# Mutating a minibinder against a Reichenbachiella T9SS sorting domain

A phenylalanine lies among the strands of the target site, with other aromatic side chains, lysines and threonines nearby. The target is a T9SS type A sorting domain-containing protein from Reichenbachiella sp., possibly a single domain of it, and the binder is a 93-residue minibinder. Nothing here has been made or assayed; all structures and binding effects are predictions.

Target sequence: VNNQDLDRAQLYPNPVEQTLHLKPEASMMGAIQVYIFKESGKIVETTTLHKTHLTQVFEIDVQNLNRGLYFVKMINDNTTATFKISKE

Starting binder: DELEREGIRLDIELDPDTGNLIVFAFNIPFARSPKPSPGLFLLMLVVDPDGNVLGQGLVTASDPPSPAEQAKIDKVRERVLRRVRELLRRRRQ

Co-folded model of the target and the binder:
Amino acid sequence: VNNQDLDRAQLYPNPVEQTLHLKPEASMMGAIQVYIFKESGKIVETTTLHKTHLTQVFEIDVQNLNRGLYFVKMINDNTTATFKISKE
Amino acid sequence: DELEREGIRLDIELDPDTGNLIVFAFNIPFARSPKPSPGLFLLMLVVDPDGNVLGQGLVTASDPPSPAEQAKIDKVRERVLRRVRELLRRRRQ
């Protein structure tokens, strides 16, 4: 693990059952758009997070999503992050 | 390029499990909302290594989009696909 990995965005657990924890990277501040897509590209969730601290973890309830693979896109003014997650 | 002149950001990710490209185009401007929020207007495409679109997703301020918004989305989709297919063609060389 290098120092950059300690500040990278994290989504957990993966696989996820009920609650997805999102830790945006430290520099991603303010309003963060979060989109969850099925592997096919279909949008299933949109939300806006409001990050006010350098280290902050958010929760999204995903218990109603079907089992399968999803992409999660986080976007703010300057940076983006993309993750592939598995819903159980 | 016309995408960059309009402030449209393009993010292309490789899915190593499938070889597909996961393409995001965001900050797409619309005439009735000339100040887009980051990520408010987003087109997602799933494109296979041959350049075929396997799926897509769309996030707009209006649901459904107006005819003018749909025309803009279609134009952006065309331009994004052209760039993605050019990238795929170059990787085959």

Each variant is built from the incumbent, the best design so far, and replaces it only by ranking better.

## L42N and V59I

With L42N and V59I together, the binder is far less likely to bind, by the model. In the incumbent, the third-strand Leu42 rests on target Tyr35 and Phe37, and the fourth-strand Val59 meets target Tyr35 and Ile43. The variant cannot be placed reliably. A polar amide against aromatic rings is the likelier cause, though this pair does not isolate it.

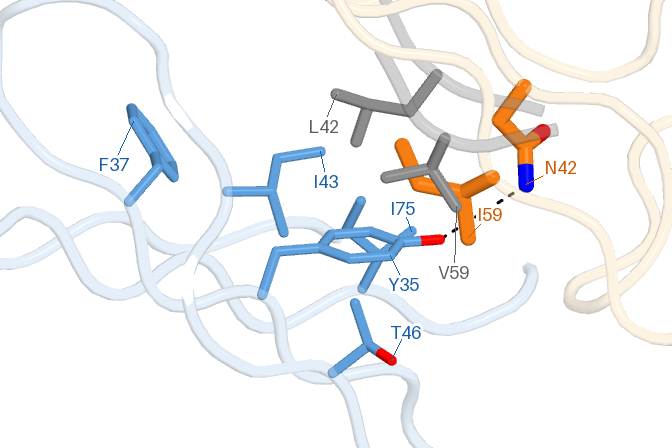
L42N and V59I near target Tyr35, Phe37 and Ile43, with old side chains gray, new ones orange and target residues blue. The close-ups each come from a single predicted structure, whose polar contacts are dashed; the discussion ignores those that don't recur across predictions.

## E13D

E13D ranks worse. The binder's first-strand Glu13 lies against target Thr82, whereas the shorter Asp13 hydrogen-bonds to it and forms a salt bridge with target Lys73. Binder Phe24 loses its hold on Thr82, and binder Phe26 leaves target Thr80. The added polar bonds apparently do not repay the lost packing.

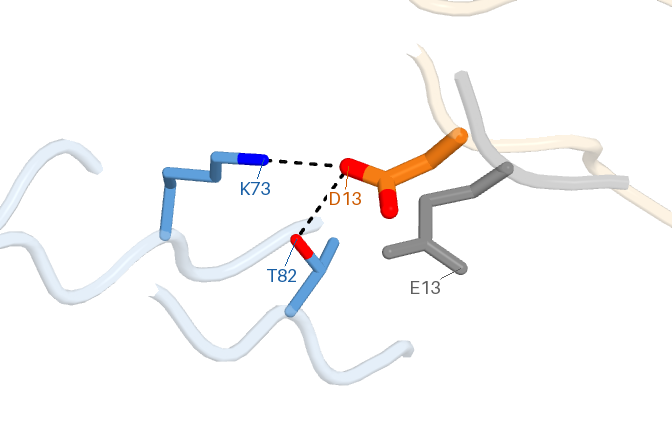
E13D with target Lys73 and Thr82.

## R5S and G57N

The calculation disfavors R5S combined with G57N. Binder position 5, in the first helix, has no lasting target contact in either form. Gly57, on the binder's fourth strand, shares a backbone hydrogen bond with target Gly41; Asn57 instead leans on target Ile43, and the binder shifts. Losing that bond may matter, but the mutations are not separated.

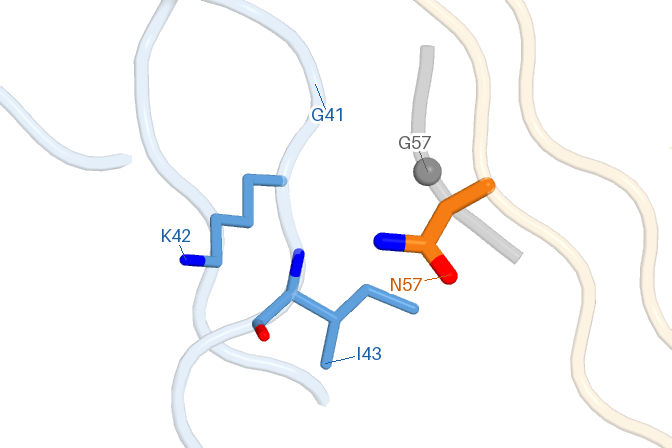
G57N beside target Gly41, Lys42 and Ile43.

## F24I

The F24I variant is less likely to bind, by the model. Phe24, on the binder's second strand, spans target Phe37, Lys73 and Thr82, while Ile24 reaches only Lys73. A short, branched side chain seems unable to cover the surface that the flat ring does.

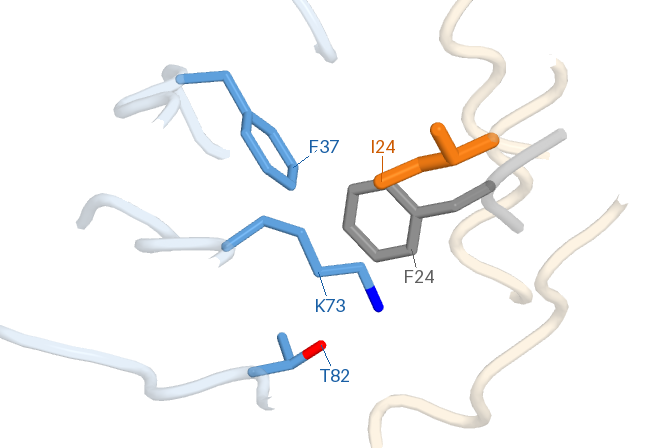
F24I with target Phe37, Lys73 and Thr82.

## D17G and M44R

Pairing D17G with M44R ranks far worse, and the model finds no dependable binding arrangement. The binder's loop residue Asp17 forms a salt bridge with target Lys84, and its third-strand Met44 fits against target Phe37, Gly41 and Phe71. The variant both removes a charge partner and puts a charge into a largely nonpolar patch; either could be responsible.

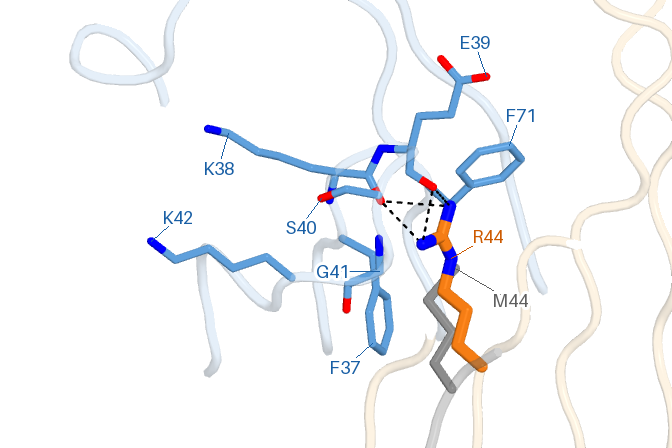
M44R near target Phe37, Gly41 and Phe71.

## D15Y and P38N

D15Y with P38N is strongly disfavored by the calculation. The binder's first-strand Asp15 pairs with target Lys84 despite the like charge of nearby target Glu39. Tyr15 lies against Glu39 and target Phe71 instead, and the bridge from binder Asp17 to Lys84 also disappears. In a binder loop, Pro38 contacts target Asn76 and Asp77, while Asn38 moves to target Gln33. Abandoning Lys84 is a plausible cost, though the loop change may contribute.

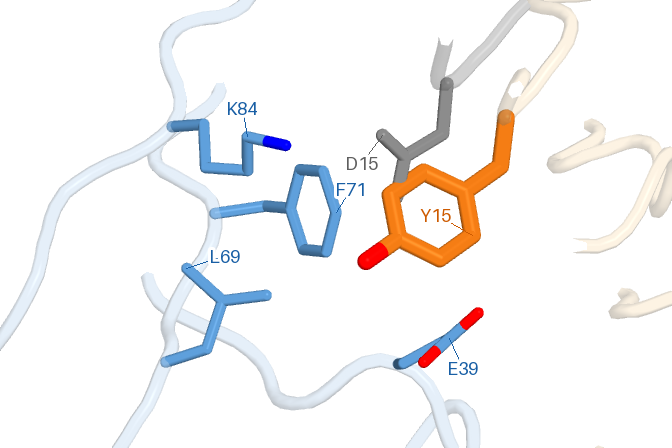
D15Y with target Glu39, Phe71 and Lys84.

## P34A

P34A ranks better and becomes the incumbent. Neither proline nor alanine at this binder loop position touches the target consistently. Binder Pro38 loses contact with target Asp77, and binder Gly39 loses its backbone hydrogen bond to target Tyr35. The contacts do not explain the gain.

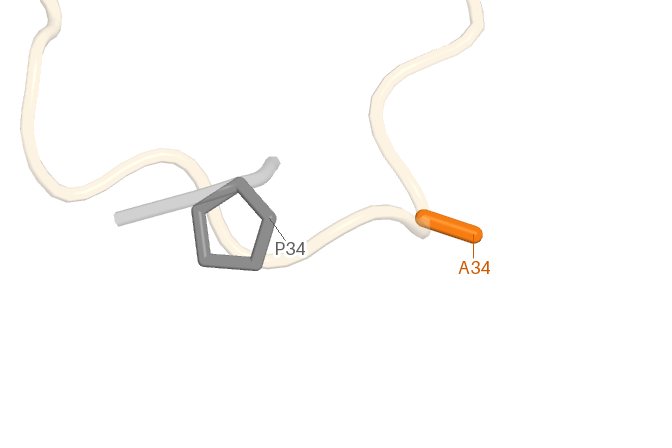
P34A, with the old binder laid onto the new pose and no target residue close enough to draw.

## F24M

F24M makes the binder much less likely to bind, by the model. Met24 keeps target Lys73 and reaches Ile75, but gives up the phenylalanine's contacts with Phe37 and Thr82. Binder Leu42 also leaves Phe37, and binder Met44 leaves target Gly41 and Phe71. As with isoleucine, hydrophobicity alone appears to be no substitute for the ring.

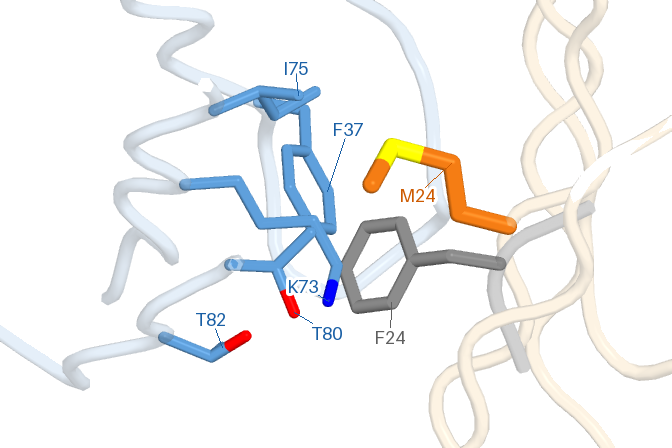
F24M among target Phe37, Lys73, Ile75 and Thr82.

## R32K and G57S

The calculation favors R32K with G57S, and both are carried forward alongside P34A. In a binder loop, Arg32 has no persistent partner, whereas Lys32 forms a salt bridge with target Asp77. Ser57 trades glycine's backbone bond for hydrogen bonds to the backbone of target Gly41 and Ile43, and nestles against target Phe37 and Ile43. Some contacts go, including the backbone bond between binder Gln56 and target Ser40. Serine's small hydroxyl may suit this edge better than asparagine's amide, but neither mutation can be credited alone.

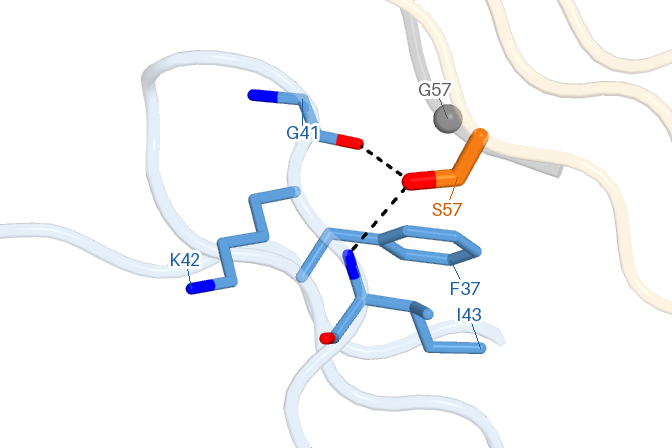
G57S with target Phe37, Gly41 and Ile43.

## F24M and S62R

Together, F24M and S62R rank far worse than the new incumbent. Binder loop position 62 stays clear of the target as serine or arginine. Met24 again exchanges target Phe37 and Thr82 for Ile75, and binder Ser57 loses Phe37 too. The earlier result for F24M alone suggests that it suffices to explain the drop.

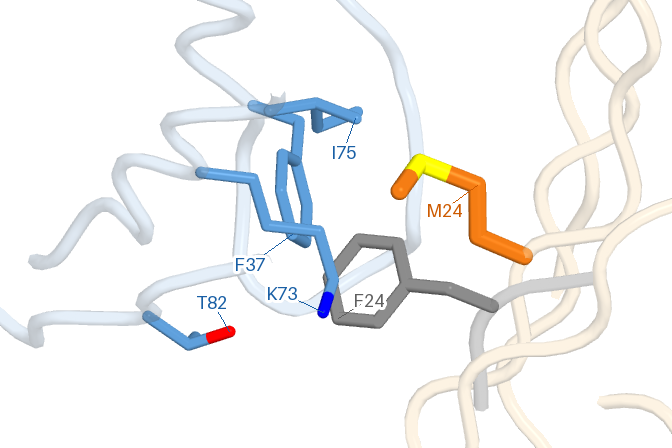
F24M with target Phe37, Lys73, Ile75 and Thr82.

## S33Q and M44N

The variant carrying S33Q and M44N is heavily disfavored by the calculation. Binder Gln33 makes a backbone hydrogen bond to the target's Gln33, where the loop serine had no regular contact. Binder Asn44 hydrogen-bonds to the backbone of target Gly41 but loses methionine's packing against Gly41 and Phe37. Like the arginine variant, this suggests that position 44 needs a nonpolar side chain, although both include a second mutation.

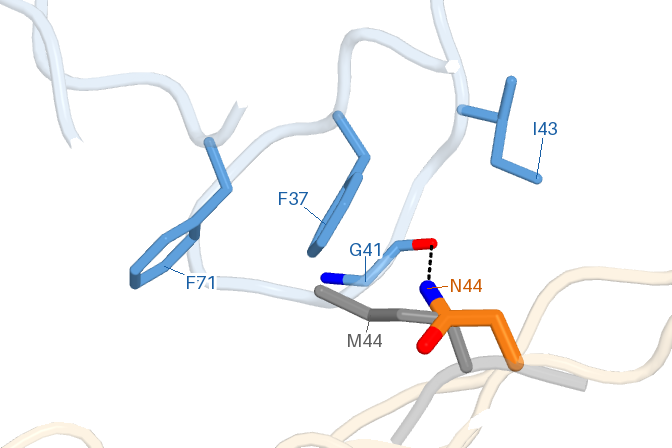
M44N near target Phe37, Gly41 and Phe71.

## V59I

V59I alone ranks about level with the incumbent and is not retained. Binder Val59 now touches only target Tyr35, and the larger Ile59 adds Phe37 and Ile43 without predicted benefit. This tolerance points to L42N as the problem in the first variant, though the background has since changed.

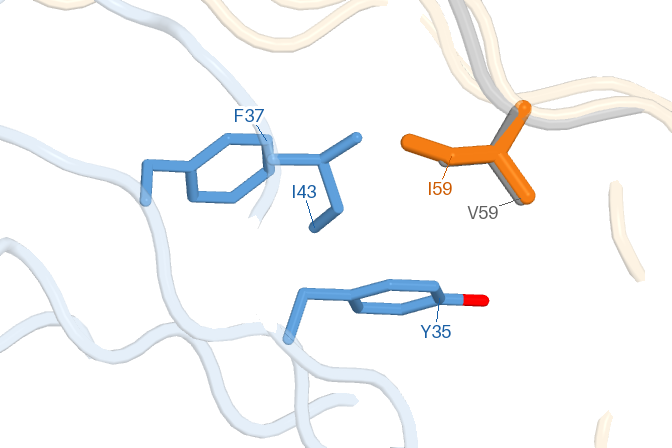
V59I with target Tyr35, Phe37 and Ile43.

## D15N

By the model, D15N is far less likely to bind. Binder Asp15 lies against target Phe71 and Lys84 and forms a salt bridge with the lysine; neutral Asn15 hydrogen-bonds to target Glu39 instead. Binder Asp17 loses its bridge to Lys84, as it does in the tyrosine variant. Since size hardly changes, the charge pairing probably outweighs any repulsion from Glu39.

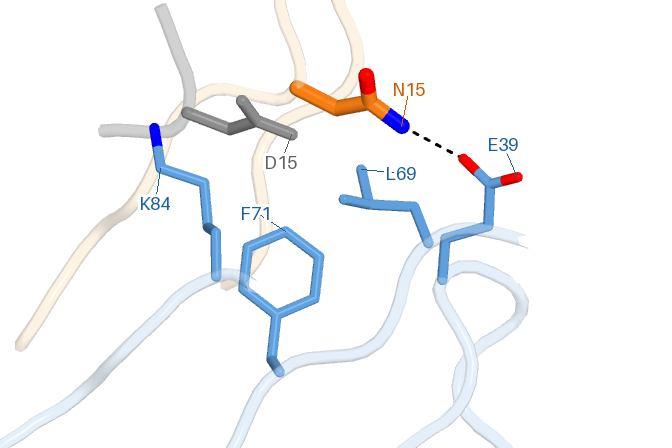
D15N with target Glu39, Phe71 and Lys84.

## F24Y and P29I

F24Y plus P29I ranks far worse, with no trustworthy placement on the target. In the incumbent, binder Phe24 covers target Phe37, Lys73 and Thr82, and the binder's loop residue Pro29 touches target Ile75. The tyrosine hydroxyl may not fit, or the loop may need proline's rigidity; this variant cannot distinguish them.

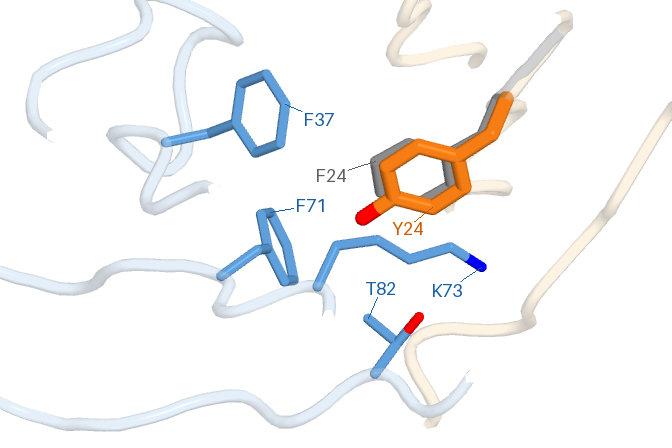
F24Y among target Phe37, Phe71, Lys73 and Thr82.

## T18S and F24M

Combining T18S with F24M is strongly disfavored by the calculation. The binder's loop residue Thr18 only grazes target Glu39, and Ser18 keeps no stable contact. Met24 once more sits on target Lys73 and Ile75, away from Phe37 and Thr82, and the binder shifts. The missing ring is the likelier cause.

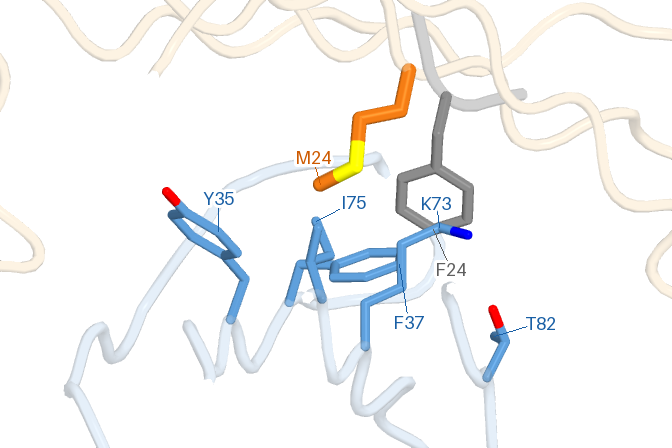
F24M near target Tyr35, Phe37, Lys73, Ile75 and Thr82.

## F24M and S33Q

With F24M and S33Q, the design is much less likely to bind, by the model. Binder Gln33 merely brushes target Gln33, little more than serine offers. Met24 again lacks target Phe37 and Thr82, while binder Phe26, Ser57 and Val59 lose target Thr80, Phe37 and Tyr35, respectively. Replacing the ring appears to loosen packing across the sheet.

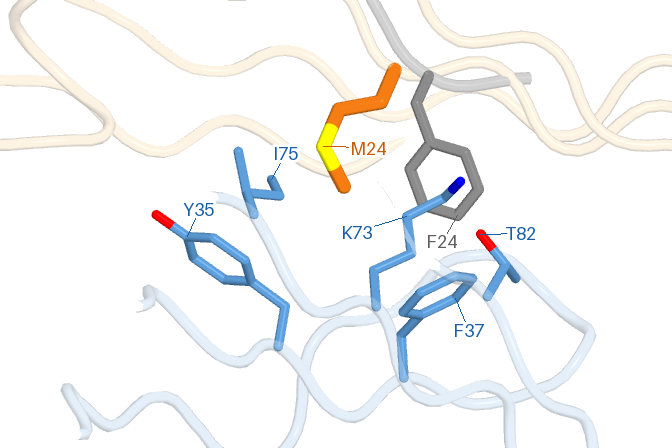
F24M with target Tyr35, Phe37, Lys73, Ile75 and Thr82.

## The final design

The best design carries R32K, P34A and G57S. It ranks better than the start, and its interface is predicted with confidence.

Final binder: DELEREGIRLDIELDPDTGNLIVFAFNIPFAKSAKPSPGLFLLMLVVDPDGNVLGQSLVTASDPPSPAEQAKIDKVRERVLRRVRELLRRRRQ

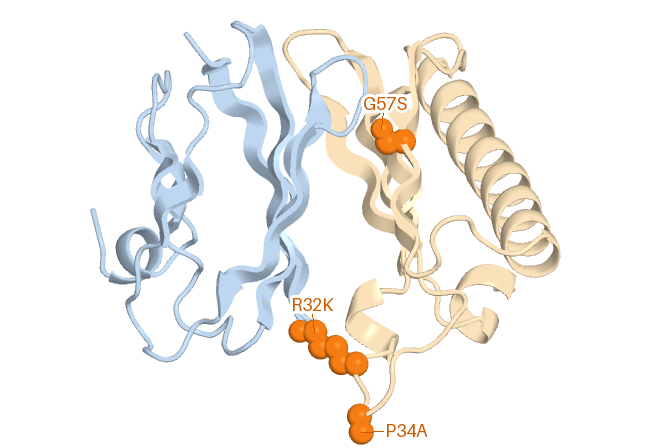
The final complex, with the target pale blue, the binder pale orange and side chains that differ from the start as orange spheres.

## What this target wants

The predictions favor a nonpolar binder face bordered by charge pairs. Phenylalanine at binder position 24 is the clearest preference, covering target Phe37, Lys73 and Thr82. Around it, binder Ile22 meets target Phe71, Phe26 meets Ile75 and Thr80, Met44 meets Phe37, and Leu42 and Val59 meet Tyr35. Position 59 accepts isoleucine as well.

At the rim, the calculation favors aspartate at binder position 15, joined by Asp17 in pairing with target Lys84, and glutamate over aspartate at 13. Binder Asp11 pairs with target Lys73 in the final model. Alanine at 34 is favored for reasons the contacts leave unclear, while Lys32, facing target Asp77, and Ser57, bonding to the target backbone, are supported only as a pair.

The predictions argue against replacing the ring at 24 or neutralizing 15 and, less certainly, against polar or charged side chains at 42 and 44. Here, an added hydrogen bond seldom appears to compensate for lost packing or a lost salt bridge.